# Mutating a nanobody against a nuclear transport factor 2 family protein

The target, a nuclear transport factor 2 family protein: MDVYSFWNDTLAQDAVKIRKYFHEDAYINWHDTNEHFILEEFIIANCEYPDKWNGKVEKVLEFGNLVITVTHVYAINKPLSFHVVSFISLKDDKIISIDEYWGEDDDVPQWRLDKHIGKPIK

The starting nanobody: EVQLLESGGGEVQPGGSLRLSCAASGFPLELYILHWYRQAPGKQREWVSTIWRDDFLQYAESVKGRFTISRDNAKNTLYLQMSSLRAEDTAVYYCARINKKNPEQTVWGQGTLVTVKP

Backbone model:
Amino acid sequence: MDVYSFWNDTLAQDAVKIRKYFHEDAYINWHDTNEHFILEEFIIANCEYPDKWNGKVEKVLEFGNLVITVTHVYAINKPLSFHVVSFISLKDDKIISIDEYWGEDDDVPQWRLDKHIGKPIK
Amino acid sequence: EVQLLESGGGEVQPGGSLRLSCAASGFPLELYILHWYRQAPGKQREWVSTIWRDDFLQYAESVKGRFTISRDNAKNTLYLQMSSLRAEDTAVYYCARINKKNPEQTVWGQGTLVTVKP
Repeated sequence: MDVYSFWNDTLAQDAVKIRKYFHEDAYINWHDTNEHFILEEFIIANCEYPDKWNGKVEKVLEFGNLVITVTHVYAINKPLSFHVVSFISLKDDKIISIDEYWGEDDDVPQWRLDKHIGKPIK
Repeated sequence: EVQLLESGGGEVQPGGSLRLSCAASGFPLELYILHWYRQAPGKQREWVSTIWRDDFLQYAESVKGRFTISRDNAKNTLYLQMSSLRAEDTAVYYCARINKKNPEQTVWGQGTLVTVKP
């Protein structure tokens, strides 16, 4: 399974192409909001999500039938940006489950800036 | 004491260029996510561009390829280089430091007017 194509199709909100990556009884968990989706619920949540999106897969780790991706996802017309870690479990080269951990990119809280700790990663 | 002050606005012909500056005082701008917004007469303020802490540069589609956001940390100044200006770019341009979780910590500049002649 090509995770770069999967992410491109997911961000394009192409329901027809997205379904082809999944086993029909797959499930998807968004841990940041504590939401469990069956496939057709995930298709709605993703493909009817407001705004237009782009992104870049920054890391891919493969462990047999487990693929872990880190993806930078950002809005096309608003200053909104995320990094997401996705644990993708495969069966017969189709996705049987995804566990995702979304984090919104944001400023450092002032109390940490006041302590003069931490530097930008890049 | 935290302030943002824009400058560099003015009148320009279509196809022209301007460089807007936003001088920050009271904080080191390199530690923050910084934005440009604009507001045309009778319209809502709209997002133009963002420079993220990791120097990822983000642009609204209406300005992508024509505008460049940058900063000079030594001068504590944010810039917007505008090229290929069009009549629809006429607006008051604002720089901002936005805090989504604590909106009272959001800082806006006073704005600088850019007028692209018809």

The site spans the target's strands and loops at 72–83, an acidic stretch at 104–107, a helix carrying Q110 and L113, and the tail at 118–122. Numbering is sequential along each chain, and residues belong to the nanobody unless marked as the target's. All structures and binding changes here are computer predictions, not measurements.

## W52Y/D54N

In CDR2, W52 rests against target P79, L80, S81 and D105, while D54 forms a salt bridge with target K122. Claim: W52Y/D54N binds better than the starting design. Agree or disagree?

Result: Disagree; predicted binding is about equal, so the starting design remains the current lead. Y52 keeps target S81 and D105 and hydrogen-bonds to the target's P79 backbone, perhaps offsetting the lost salt bridge.

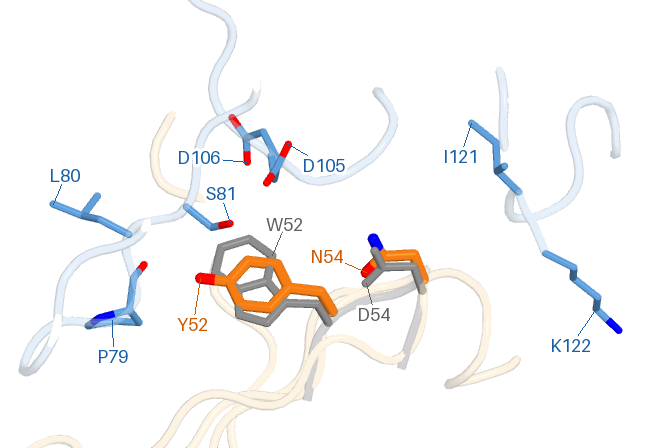
W52Y/D54N near target P79, S81, D105 and K122, with old side chains gray, new ones orange and target residues blue. These views use one predicted model apiece and draw its polar contacts as dashes; some don't hold up in repeat predictions, and the text doesn't count them.

## F56N

F56, in CDR2, lies against target H72 and Y74. Does F56N make the nanobody stick better?

Result: No, predicted binding is far worse, and no reliable pose emerges. A small polar amide probably cannot replace a ring nestled against aromatic neighbors.

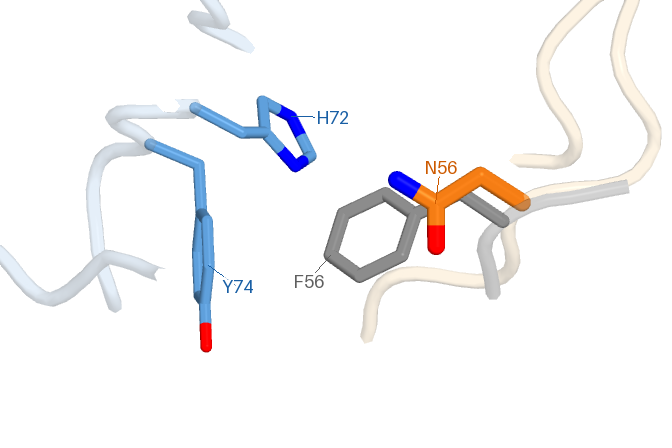
F56N beside target H72 and Y74.

## W52I/D54Y

W52 covers target residues 79–81 and D105, and D54 pairs with target K122. How does W52I/D54Y fare against the current lead?

Result: It fares far worse in the prediction, with no trustworthy pose. Losing the broad ring may matter, but neither mutation is tested alone.

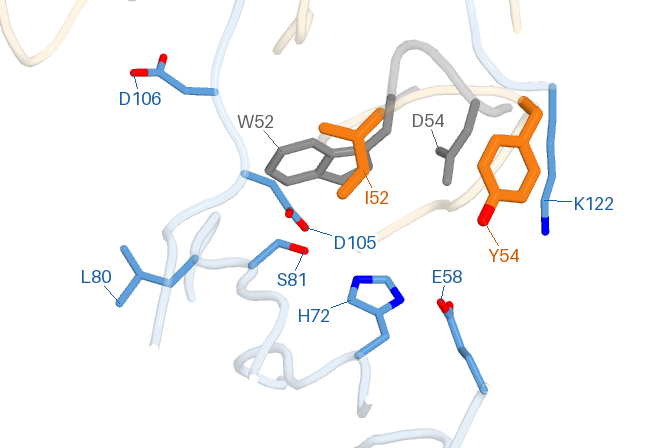
W52I/D54Y near target L80, S81, D105 and K122.

## D54A

Here only D54, the partner of target K122, changes. True or false: D54A would outperform the current lead.

Result: False, it is predicted to underperform badly. A54 only grazes target K122, and CDR1 contacts shift, with Y32 losing its hydrogen bond to target Q110. W52Y/D54N tolerates losing the salt bridge, so this wider rearrangement may matter more than charge.

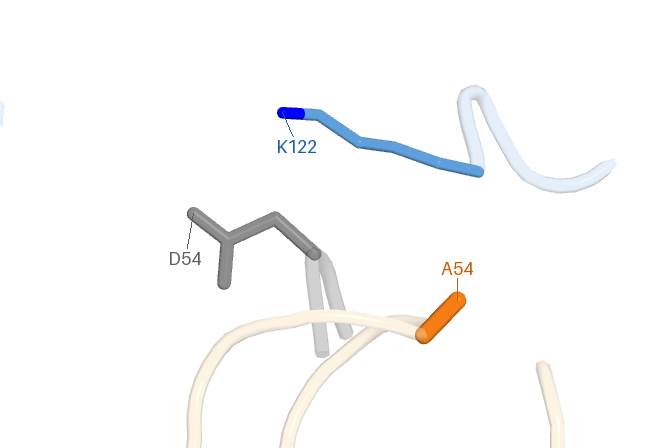
D54A near target K122, with the old nanobody laid onto the new pose.

## Y32L/T50I

Y32, in CDR1, hydrogen-bonds to target Q110 and leans on target L113, while T50, in CDR2, brushes target P79. Should you prioritize Y32L/T50I?

Result: No particular reason; predicted binding is about unchanged. L32 gives up the hydrogen bond and most of its contact, but I50 settles against target P79 and F27 reaches target L113. The effects may cancel.

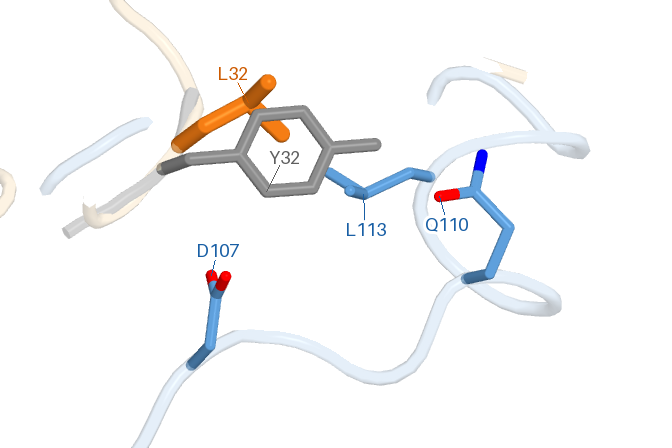
Y32L near target D107, Q110 and L113.

## I33N/L34M

In CDR1, I33 touches target D106 and D107, bonding to the latter through its backbone, while L34 makes no steady contact. Claim: I33N/L34M is a better binder. Agree or disagree?

Result: Agree, it is predicted to bind better and becomes the current lead. N33's side chain hydrogen-bonds to target D107, R53 reaches target G118 and P120, and D55 replaces D54 as the partner of target K122. An amide plausibly suits this acidic loop better than a hydrocarbon, though M34 may contribute.

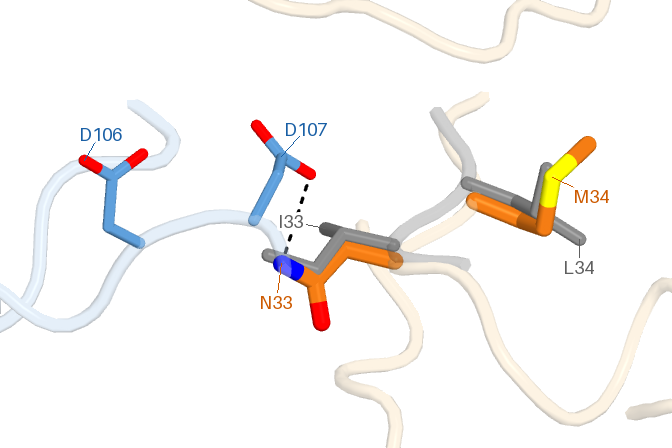
I33N/L34M near target D106 and D107.

## Y32F/Y59H

Y32 meets target Q110 and L113, while Y59, in CDR2, skims target I76. Does Y32F/Y59H improve binding?

Result: No, predicted binding gets worse. F32 keeps target L113 but lacks the hydroxyl to bond with target Q110, and R53 loses target G118 and P120. H59 stays peripheral. These losses may hurt because little replaces them.

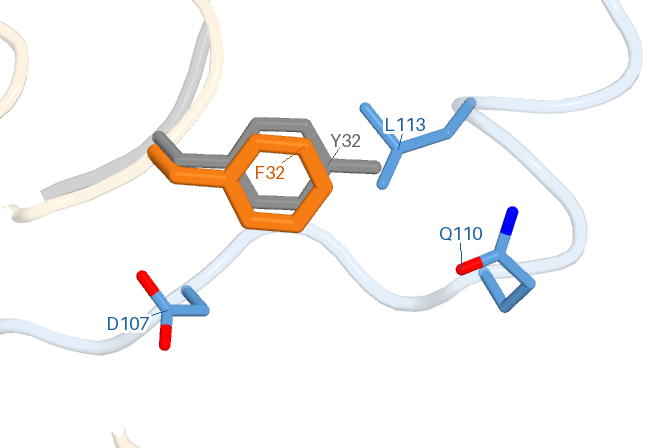
Y32F near target D107, Q110 and L113.

## W52R/Q58W

W52 sits on target P79, S81 and D105, and Q58, also in CDR2, hydrogen-bonds to the target backbone at A75 and K78. How does W52R/Q58W fare?

Result: Far worse, by prediction, and without a dependable pose. Trading a flat ring for a flexible charge could be responsible, as could crowding the target loop with tryptophan.

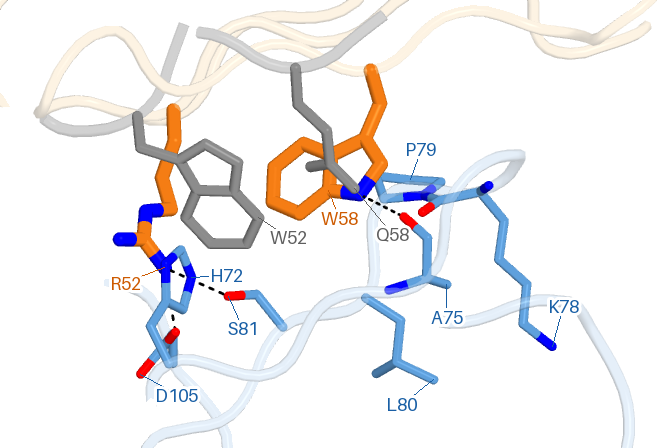
W52R/Q58W near target A75, K78, P79, S81 and D105.

## L31G/D54G

L31, in CDR1, contacts target L113 and P120, while D54 now just grazes target I121. True or false: L31G/D54G would outperform the current lead.

Result: False, it is expected to underperform. Both glycines make only glancing contact. Lost hydrophobic packing and floppier loops are plausible causes.

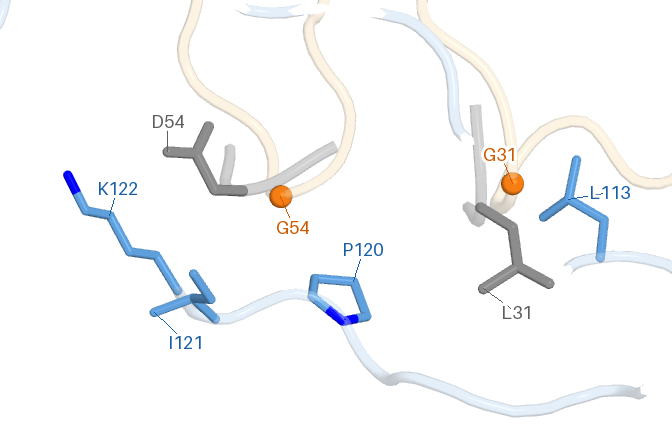
L31G/D54G near target L113, P120, I121 and K122.

## Q58H

Q58 bonds to the target backbone at A75 and K78. Should Q58H be a priority?

Result: Yes, predicted binding rises, making this the current lead. H58 keeps the bond to target A75, drops the one to target K78 and lies against target Y74 and P79. Its ring seems to add packing while still serving as a polar partner.

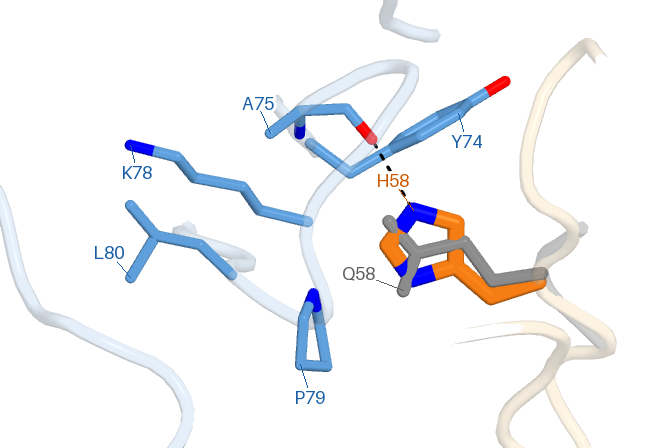
Q58H beside target Y74, A75, K78 and P79.

## L31F/W52Y

L31 touches target L113, and W52 covers target P79, S81 and D105. Claim: L31F/W52Y beats the current lead. Agree or disagree?

Result: Disagree; predicted binding is far worse. F31 adds target P120, but Y52 retains only target S81, and N33 loses its side-chain bond to target D107. The smaller ring at 52 may be costly here because it lacks the backbone bond it makes in W52Y/D54N.

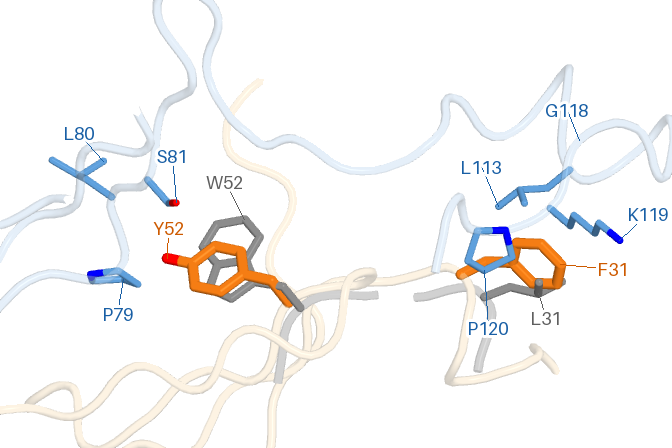
L31F/W52Y near target P79, S81, L113 and P120.

## F56L/Y59N

F56 rests on target H72 and Y74, while Y59 hardly reaches target I76. Does F56L/Y59N make the nanobody stick better?

Result: No, modelled binding is far worse. L56 keeps target H72 but loses target Y74, and N59 remains marginal. Alongside F56N, this suggests that position 56 needs an aromatic ring.

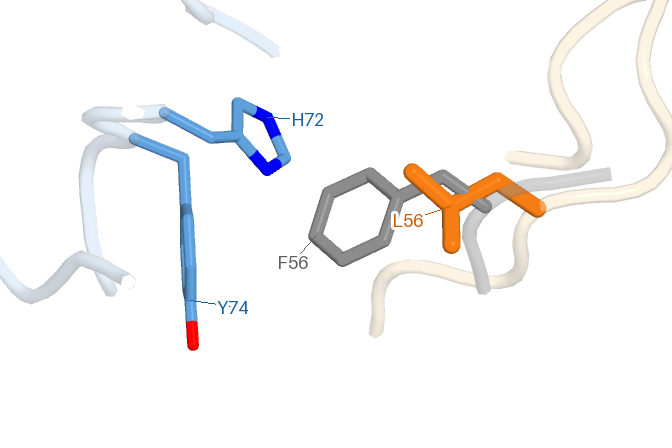
F56L beside target H72 and Y74.

## L31F

L31 leans on target L113. How does L31F fare on its own?

Result: It fares worse in the prediction. F31 still packs only against target L113, while R53 loses target P120 and N33 gains a backbone bond to target D107. The extra bulk apparently finds little use in this setting.

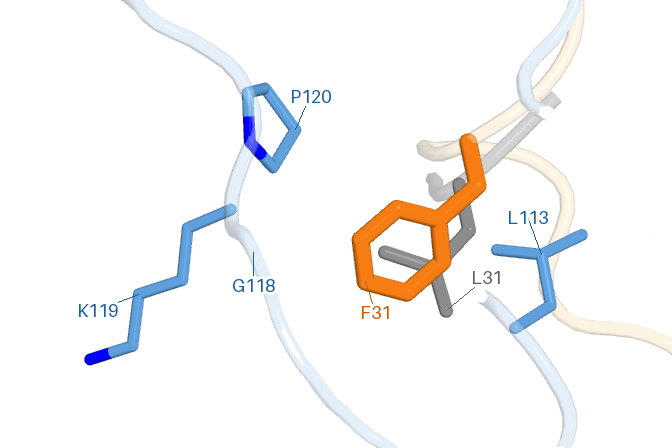
L31F near target L113, G118, K119 and P120.

## N33G/Y59W

N33 hydrogen-bonds to target D107, and Y59 brushes target I76. True or false: N33G/Y59W would outperform the current lead.

Result: False, it is predicted to underperform. G33 holds target D107 only through its backbone, K101 loses a salt bridge to target D106, and W59 gains nothing. Removing the amide probably loosens the hold on the acidic loop.

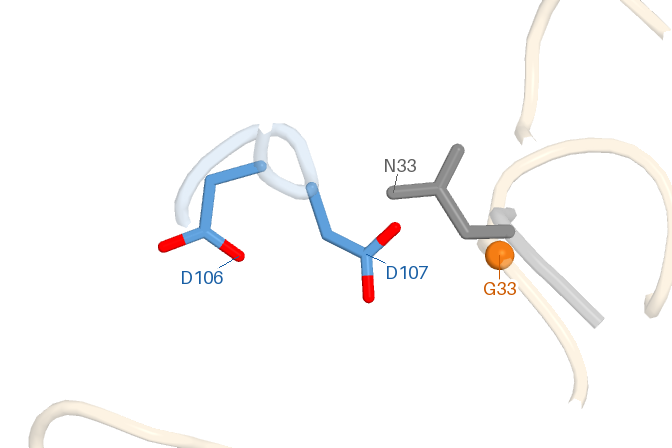
N33G beside target D106 and D107.

## R53M/K100H

R53, in CDR2, touches target V108 and P120 and bonds to the target's G118 backbone. K100, in CDR3, pairs with target E104 and bonds to the target's P79 backbone. Should you prioritize R53M/K100H?

Result: No, predicted binding falls. M53 keeps only target V108, and H100 has no lasting contact. Long, positive side chains likely suit this acidic neighborhood, though the two effects cannot be separated.

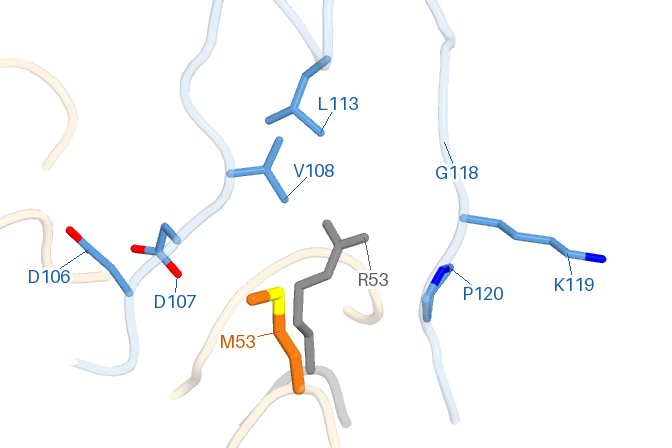
R53M near target V108, G118 and P120.

## L31F/Y32I

L31 and Y32 both touch target L113, and Y32 bonds to target Q110. Claim: L31F/Y32I is a better binder. Agree or disagree?

Result: Agree, predicted binding improves, and this becomes the current lead. F31 nestles among target V108, L113, G118, K119 and P120, and forms a backbone-to-backbone bond with target V108. I32 rests on target D107 and L113. Since L31F alone does worse, the smaller neighbor may give the ring room to settle.

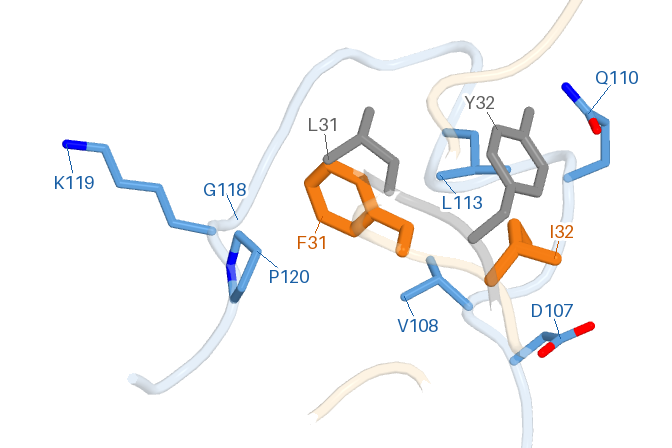
L31F/Y32I among target D107, V108, Q110, L113 and P120.

## N33I/H58Q

N33 now bonds to target D107 and the target's D105 backbone, while H58 meets target Y74 and A75. Does restoring the starting residues with N33I/H58Q improve binding?

Result: No, predicted binding is far worse. I33 cannot make side-chain hydrogen bonds, Q58 regains target K78 but loses target Y74, and F31 lets go of target V108. The contacts appear to support one another.

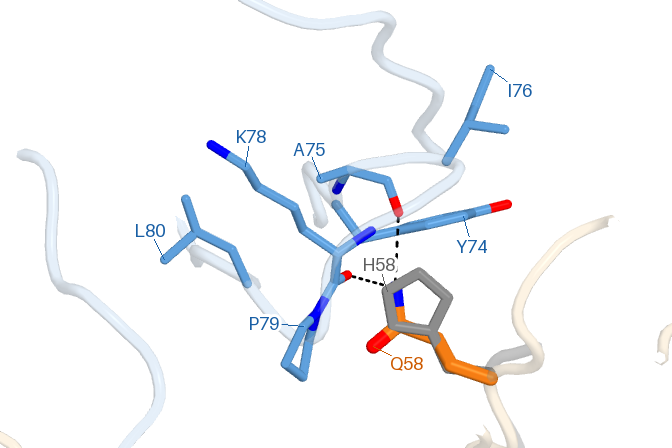
H58Q beside target Y74, A75 and K78.

## What this target wants

The best design carries L31F/Y32I/I33N/L34M/Q58H and is predicted to bind far better than the start, with a confidently modelled interface.

Its sequence: EVQLLESGGGEVQPGGSLRLSCAASGFPLEFINMHWYRQAPGKQREWVSTIWRDDFLHYAESVKGRFTISRDNAKNTLYLQMSSLRAEDTAVYYCARINKKNPEQTVWGQGTLVTVKP

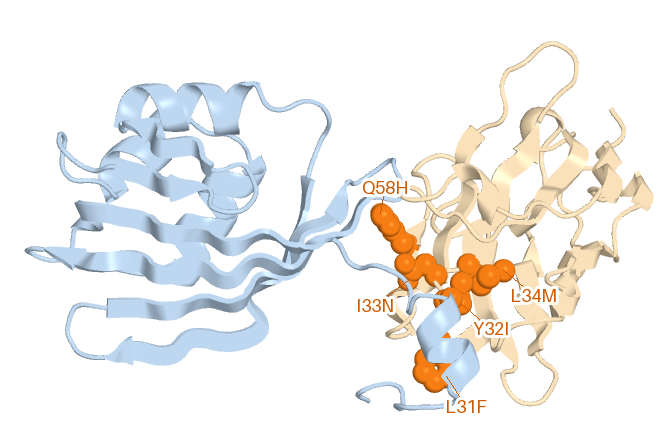
The final complex, with the target pale blue, the nanobody pale orange and mutated side chains as orange spheres.

Around target residues 72–81, the predictions favor rings: tryptophan at 52, phenylalanine at 56 and a hydrogen-bonding histidine at 58, with framework W47 alongside. Along the acidic stretch they favor asparagine at 33 and positive partners, with R53, K100 and K101 pairing with target D105, E104 and D106 respectively. Between the target's helix and tail, they favor phenylalanine at 31 when isoleucine sits at 32.

The predictions argue against non-aromatic replacements at 52 or 56, alanine at 54, glycines in these contact loops, and removing the charges at 53 and 100. Much of that evidence comes from paired mutations, so judge each side chain together with its neighbors.